Mutations in a minibinder against 4a-hydroxytetrahydrobiopterin dehydratase

The target is 4a-hydroxytetrahydrobiopterin dehydratase from Oceanospirillaceae.

Target sequence: MFRLRIQTMSDDRIDDARLQSWLAEHPHWTPVMVAGVPALQRSITLNNFSAALHLANSIAVHAEQQNHHPQLTLSWGKLEVLWWSHDVQGISARDLRLAAQTDREVAETQRRSPV

Starting binder sequence: SKEQIKRELERLREILLSLIERRAALSPEEREARAEAVDEALSAIEEFADRPPGPEPVIQLRADYPGRIIVKANGFVIEL

Predicted structure:
Amino acid sequence: MFRLRIQTMSDDRIDDARLQSWLAEHPHWTPVMVAGVPALQRSITLNNFSAALHLANSIAVHAEQQNHHPQLTLSWGKLEVLWWSHDVQGISARDLRLAAQTDREVAETQRRSPV
Amino acid sequence: SKEQIKRELERLREILLSLIERRAALSPEEREARAEAVDEALSAIEEFADRPPGPEPVIQLRADYPGRIIVKANGFVIEL
Repeated sequence: MFRLRIQTMSDDRIDDARLQSWLAEHPHWTPVMVAGVPALQRSITLNNFSAALHLANSIAVHAEQQNHHPQLTLSWGKLEVLWWSHDVQGISARDLRLAAQTDREVAETQRRSPV
Repeated sequence: SKEQIKRELERLREILLSLIERRAALSPEEREARAEAVDEALSAIEEFADRPPGPEPVIQLRADYPGRIIVKANGFVIEL
């Protein structure tokens, strides 16, 4: 199956200079390695499990709309979000866009339920 | 609240079933198996939500390949 290669990995994969500029503007995100693949990670503390689940669903709606999905790890009062692109074995423009959108959802959630 | 958790789990169910529906070329048997896995994972998540707080992560949703979703709940790992 070569549909991902036809879309080309080089068109979607960001270079290091762009990534560093983006990280400077989005300080909540940390670059990490997941099984040898670069990803963007953010951990969010919340008041309870229900709040973490609500935020996860809010993020999942955007993922669904863009057909690109994160790794979400829920525990009591915590949500960990990982954005990465398997098809390019790293971080793509999709991940940057959706990570920024994640920041907006977190800010919305925190505005409704101040800590 | 328990009612809010139930609503959020139903919303998550709709999202996961939509992803299964959009997986091209799944056989009817594969589609049914994945829907059952979704129900199993959500039952496990609901069971966890009734427990006292703990430090361990219990729910993990991820996509390893375009259109592949992995649900982890309370020690269970279900691949969609």

Nothing here has been measured, and all structures and effects on binding are computed predictions.

The first mutant, E56D, leaves predicted binding essentially unchanged. Binder position 56 lies in a loop and only grazes the target's S75, whichever acidic side chain it carries. The starting design remains the reference, the best design so far, against which the next mutant is judged.

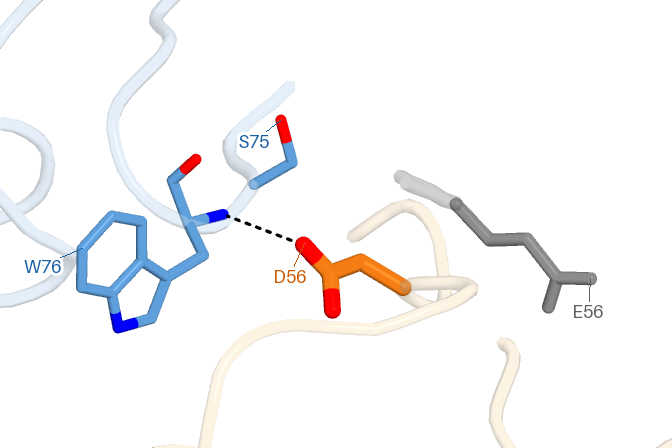
E56D near target S75 and W76, with the old side chain in gray, the new one in orange and the target's residues in blue. In every panel, a dashed line is a polar contact in that particular model; the description keeps to bonds found in a majority of the models.

I59F is predicted to strengthen binding. Both residues, in the binder's first strand, pair backbone to backbone with target L74 and rest against it, while elsewhere binder Q4 loses its hydrogen bond to target S50. The larger aromatic ring may fill the hydrophobic space beside L74 better. This mutant becomes the reference.

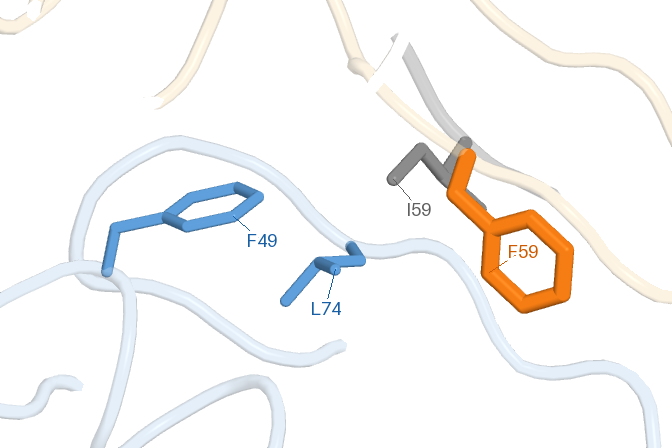
I59F with target F49 and L74.

With E8D/I15R/A49S/D64K, the modelled interaction gets weaker. In the binder's first helix, the shorter D8 loses a hydrogen bond to target N57, and R15 keeps A60 but not the N57 and E64 contacts of isoleucine. Binder S49 still meets target F49, whereas K64 loses a marginal contact with H86. The binder also moves on the target, and no single mutation can be blamed.

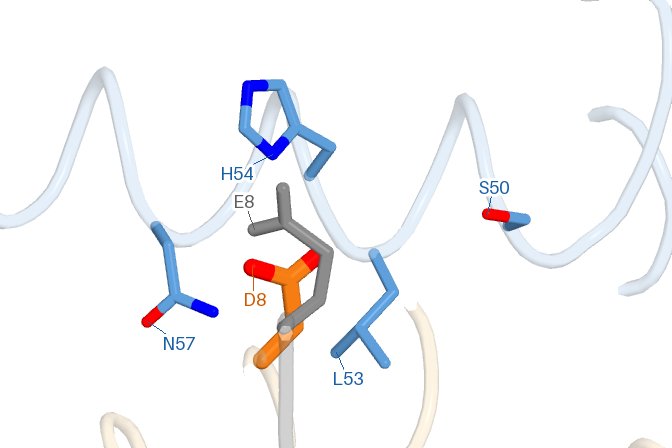
E8D with target S50, L53, H54 and N57.

A63P/Y65E is expected to be a much stronger binder. In the first strand, alanine 63 touches target H69 and bonds to H86 through its backbone, while proline lies against P70, Q71 and H86. Binder E65 gives up most of the tyrosine's contact with H86. The rigid proline ring plausibly suits this patch, although the two mutations are not tested separately. Both enter the reference.

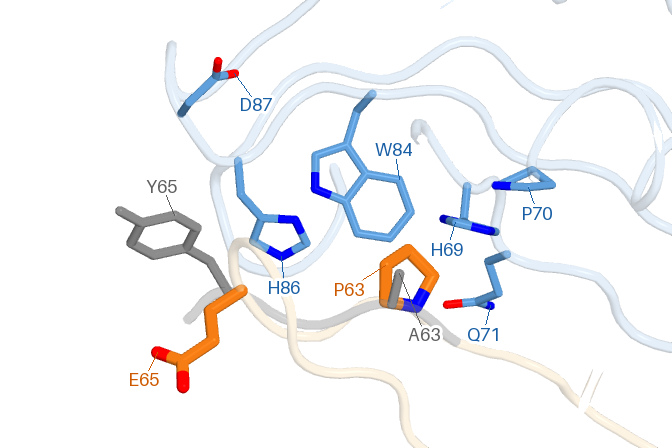
A63P/Y65E with target H69, P70, Q71, W84, H86 and D87.

E8D/L61M/E65H/I69S is predicted to weaken binding sharply. D8 again lacks the glutamate's side-chain bond to target N57, and the small S69, in the binder's second strand, loses isoleucine's contact with target H69. Binder M61 reaches H69 and stays paired with L72, while H65 remains peripheral. Binder L19 and R22 also lose contacts with target E64, so the cost may be spread widely.

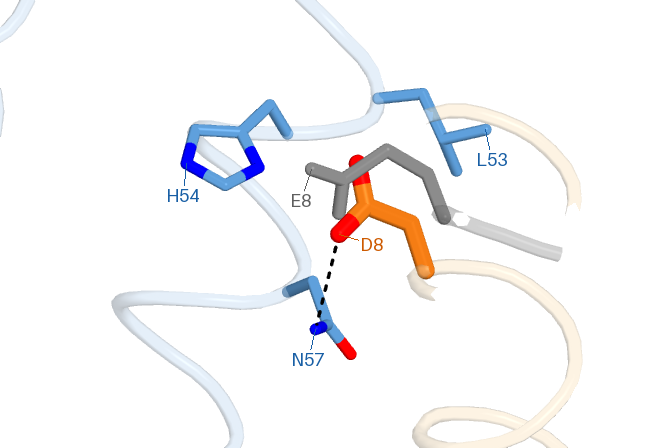
E8D with target L53, H54 and N57.

P57V is expected to hurt. The proline, in the loop before the first strand, rests on target T73, whereas valine meets F49 and makes a backbone hydrogen bond with L74. Binder V58 now touches T73 and F59 pairs with L72, which suggests that the strand has slipped along its partner. Proline may therefore help hold the strand in register.

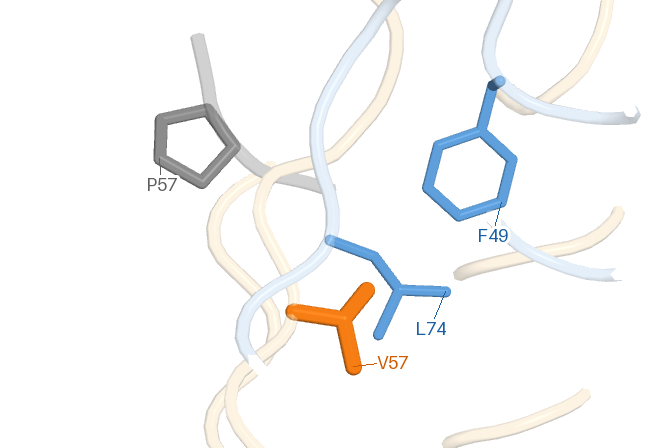
P57V with target F49 and L74, the old binder laid onto the new pose.

The modelled interaction gets much weaker with L19N. Leucine, in the first helix, lies against target E64 and H69. Asparagine gains a hydrogen bond to E64 but no longer reaches H69, and binder S18 and R22 each lose a hydrogen bond to E64. A short polar side chain seems a poor substitute for nonpolar contact with the histidine.

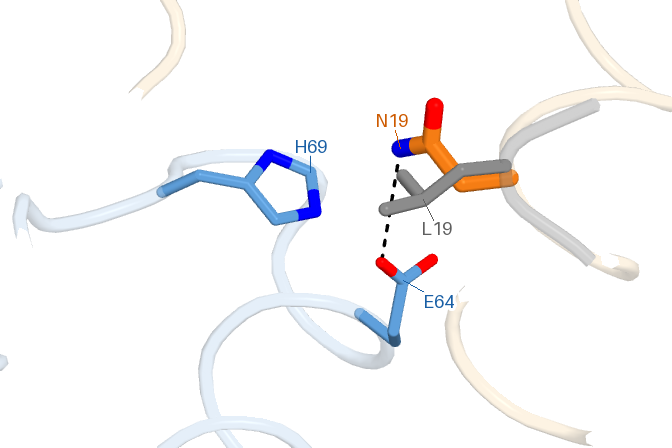
L19N with target E64 and H69.

F59L is expected to be a far weaker binder. Leucine keeps both the backbone pairing and the contact with target L74, so the contacts at this position do not explain the drop. Nearby, however, binder P55 loses its bond to S75 and V58 its side-chain contact with L74. Since phenylalanine also outperforms isoleucine, its size or flat shape probably matters beyond hydrophobicity alone.

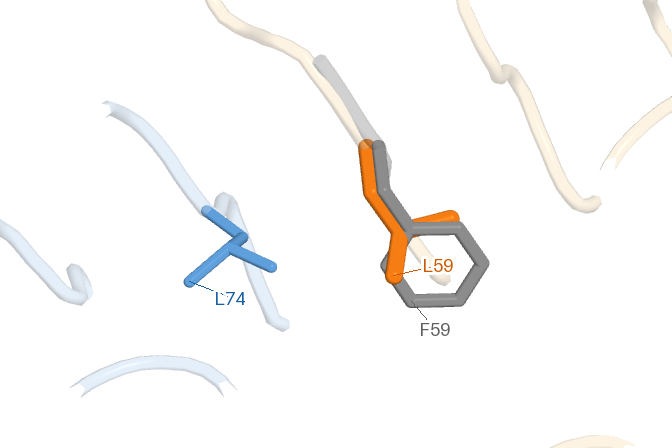
F59L with target L74.

For L9F/R51L/L61I/P63L, the prediction is much weaker binding. In the first helix, F9 adds target F49 to its L53 contact. Loop residue 51 stays at the fringe of target W76, and I61 remains paired with L72. Binder L63 gains H69 and a backbone bond to P70, but gives up the proline's Q71 and H86. Binder P55, P57 and V58 also lose contacts, suggesting a disturbance along the strand.

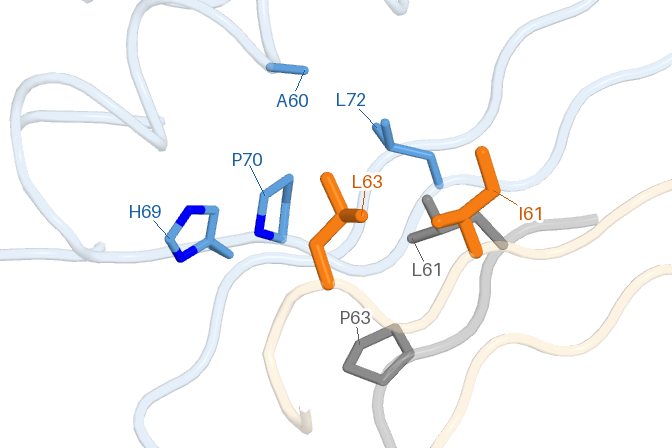
P63L and L61I with target A60, H69, P70 and L72, the old binder laid onto the new pose.

L19M is expected to help. Methionine keeps the contact with target H69, though here not with E64, and binder R22 comes to rest against N67. Its long, flexible, nonpolar side chain may fit the histidine better than leucine does, while preserving the contact that asparagine loses. This mutant is the new reference.

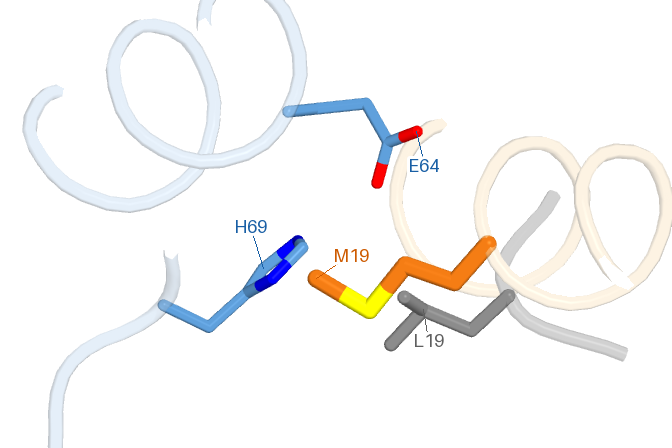
L19M with target E64 and H69.

R11A/I45N/E56K/P63L is predicted to weaken binding severely. No reliable placement of the binder emerges, so only the old contacts can be read. Binder R11 in the first helix bonds to target H54, I45 in the second covers F49, E56 grazes S75, and P63 meets H69, P70, Q71, W84 and H86. Losing the proline and putting a polar residue against F49 are both plausible causes.

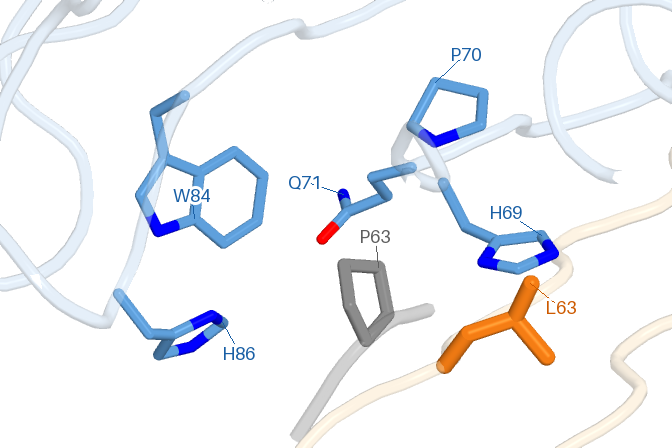
P63L with target H69, P70, Q71, W84 and H86, the mutant laid onto the earlier design's pose.

With P55L/L61R/R62Y/E65W, the modelled interaction gets far weaker. The binder is displaced, and none of the new residues holds a lasting contact. Gone are the backbone bond from binder P55 to target S75, the pairing of L61 with L72 and the contact of R62 with Q71. A charge at position 61, beside a target leucine, may be one source of the disruption.

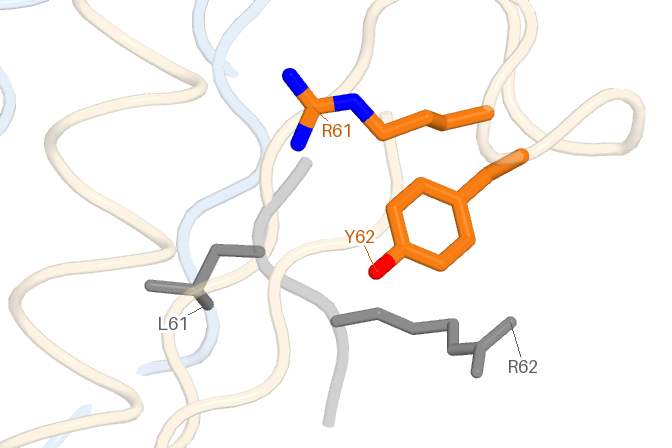
L61R and R62Y, with the old binder laid onto the new pose and no target residue close enough to draw.

Q4E/E8L/D64E/I69N is expected to be a stronger binder. L8 gives up the glutamate's side-chain hydrogen bonds to target H54 and N57, but lies across S50, L53 and H54 and keeps the backbone bond to N57. Binder E4 draws away from S50, E64 keeps the backbone bond to H86, and N69 still touches H69. Nonpolar contact beside L53 could explain the gain, but L8 is not tested alone. All four mutations pass into the reference.

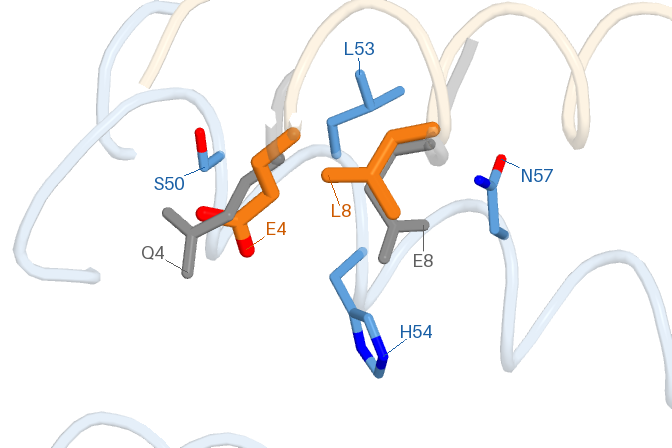
E8L and Q4E with target S50, L53, H54 and N57.

E4Q/M19L/P63A/E64D is expected to hurt considerably. All four positions return to their starting residues. Binder A63 touches only target H69, losing the proline's spread over P70, Q71, W84 and H86, and D64 loses the backbone bond to H86. L19 keeps H69 but not target E64, and position 4 stays marginal. The result fits the earlier gain from methionine and supports a role for the proline without isolating it.

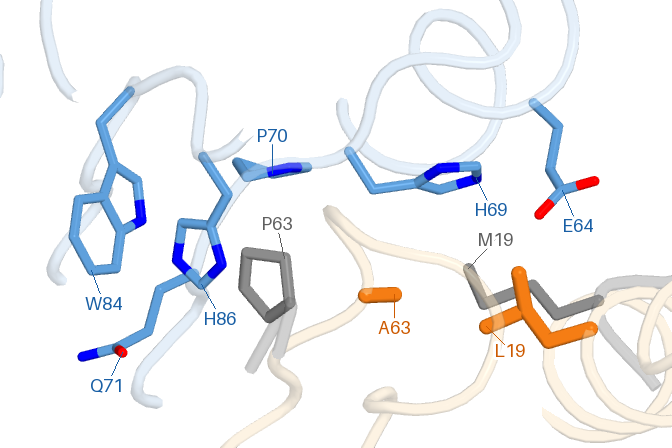
P63A and M19L with target E64, H69, P70, Q71, W84 and H86.

S18A makes no appreciable difference to the modelled interaction. In the first helix, the serine's hydrogen bond to target E64 gives way to a simple contact, and binder R22 gains a hydrogen bond to N67. The hydroxyl appears dispensable, and the reference is kept.

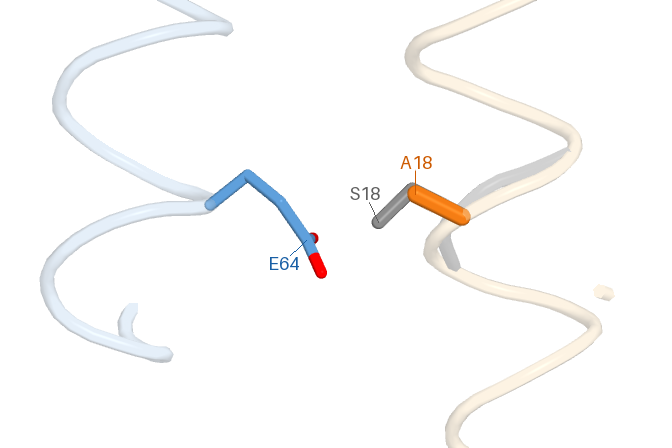
S18A with target E64.

I45M/E56Q/L61E/R62A is predicted to weaken binding greatly. Binder M45 still covers target F49, but Q56, E61 and A62 lose their predecessors' contacts with S75, L72 and Q71, respectively. The binder settles differently, with its F76 now pairing with target L74. As with arginine, a charge at position 61 may be incompatible with the original strand pairing, though other mutations accompany it both times.

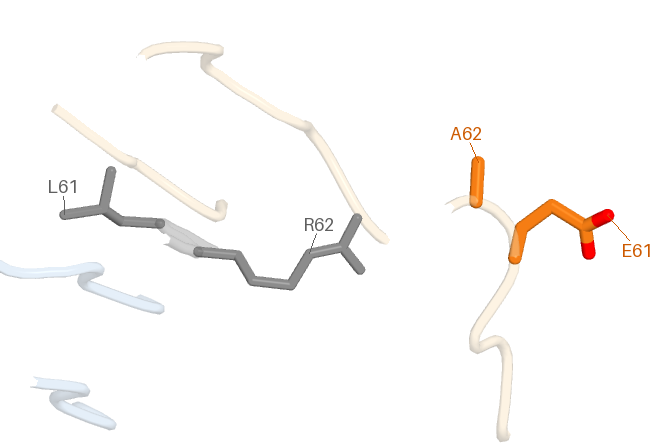
L61E and R62A, with the old binder laid onto the new pose and no target residue close enough to draw.

Predicted binding stays about the same with E14A. Although it belongs to the first helix, position 14 has no persistent contact with the target as either residue, which probably explains why its charge can be removed. The mutation is not carried forward.

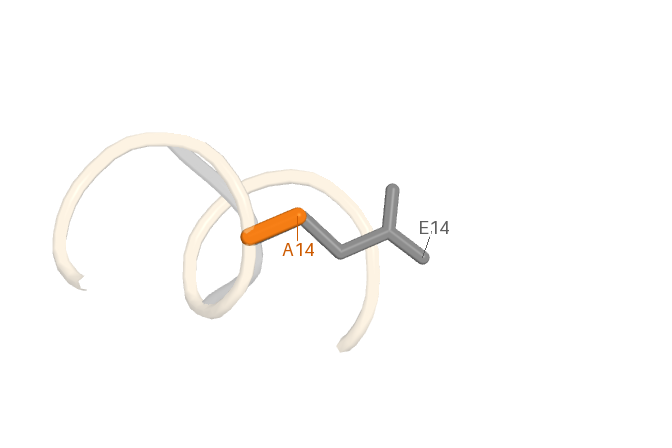
E14A, with no target residue close enough to draw.

The modelled interaction becomes much weaker with F59R/E64A. Binder R59 loses both the backbone pairing and the nonpolar contact with target L74, A64 loses the bond to H86, and the binder changes position. Replacing an aromatic ring with a charge beside L74 is the likelier cause, given how sensitive position 59 is when mutated alone.

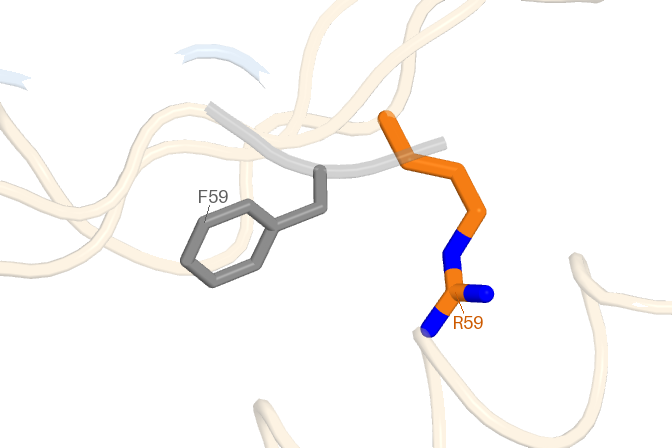
F59R, with the old binder laid onto the new pose and no target residue close enough to draw.

L12V is expected to be a far weaker binder, and no dependable complex is obtained. The leucine, in the first helix, only brushes target L53 and N57, so its contacts do not account for the loss. Valine is shorter and less suited to helices, and may unsettle the binder's own structure.

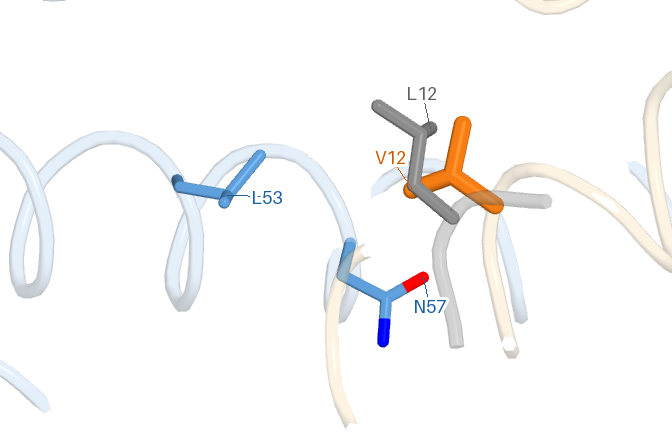
L12V with target L53 and N57.

The best design overall is thus the reference established by Q4E/E8L/D64E/I69N. It differs from the start by Q4E/E8L/L19M/I59F/A63P/D64E/Y65E/I69N, has a confidently modelled interface, and is expected to be a much stronger binder.

Final binder sequence: SKEEIKRLLERLREILLSMIERRAALSPEEREARAEAVDEALSAIEEFADRPPGPEPVFQLRPEEPGRNIVKANGFVIEL

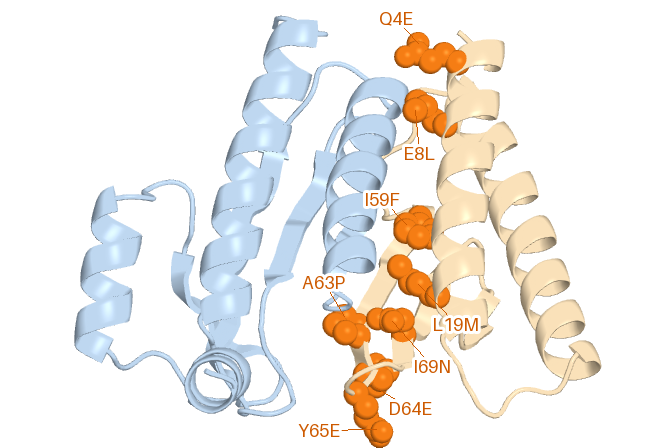
The final complex, with the target in pale blue, the binder in pale orange and the side chains that differ from the start as orange spheres.

For this target, the predictions favor a binder strand, residues 58 to 61, paired with the target's L72 and L74, together with a helix running from target S50 to H69. On the strand they favor phenylalanine at 59 and proline at the preceding position 57. Evidence from combined mutations also supports leucine at 61 and proline at 63, against the target's P70, Q71, W84 and H86. On the helix they favor methionine at 19 against target H69 and retention of leucine at 12. Less certainly, they favor nonpolar residues at 8 beside target L53, at 15 over A60 and V61, and, in the second helix, at 45 over F49.

Binder positions 14, 18 and 56 tolerate the modest changes tried. The predictions argue against an aliphatic residue at 59, a short polar one at 19 and valine at 12 or 57. More tentatively, they argue against charges at 59 or 61, aspartate at 8 and any replacement of proline 63. Overall, well-fitted nonpolar side chains and an undisturbed strand pairing appear to matter more than added side-chain hydrogen bonds.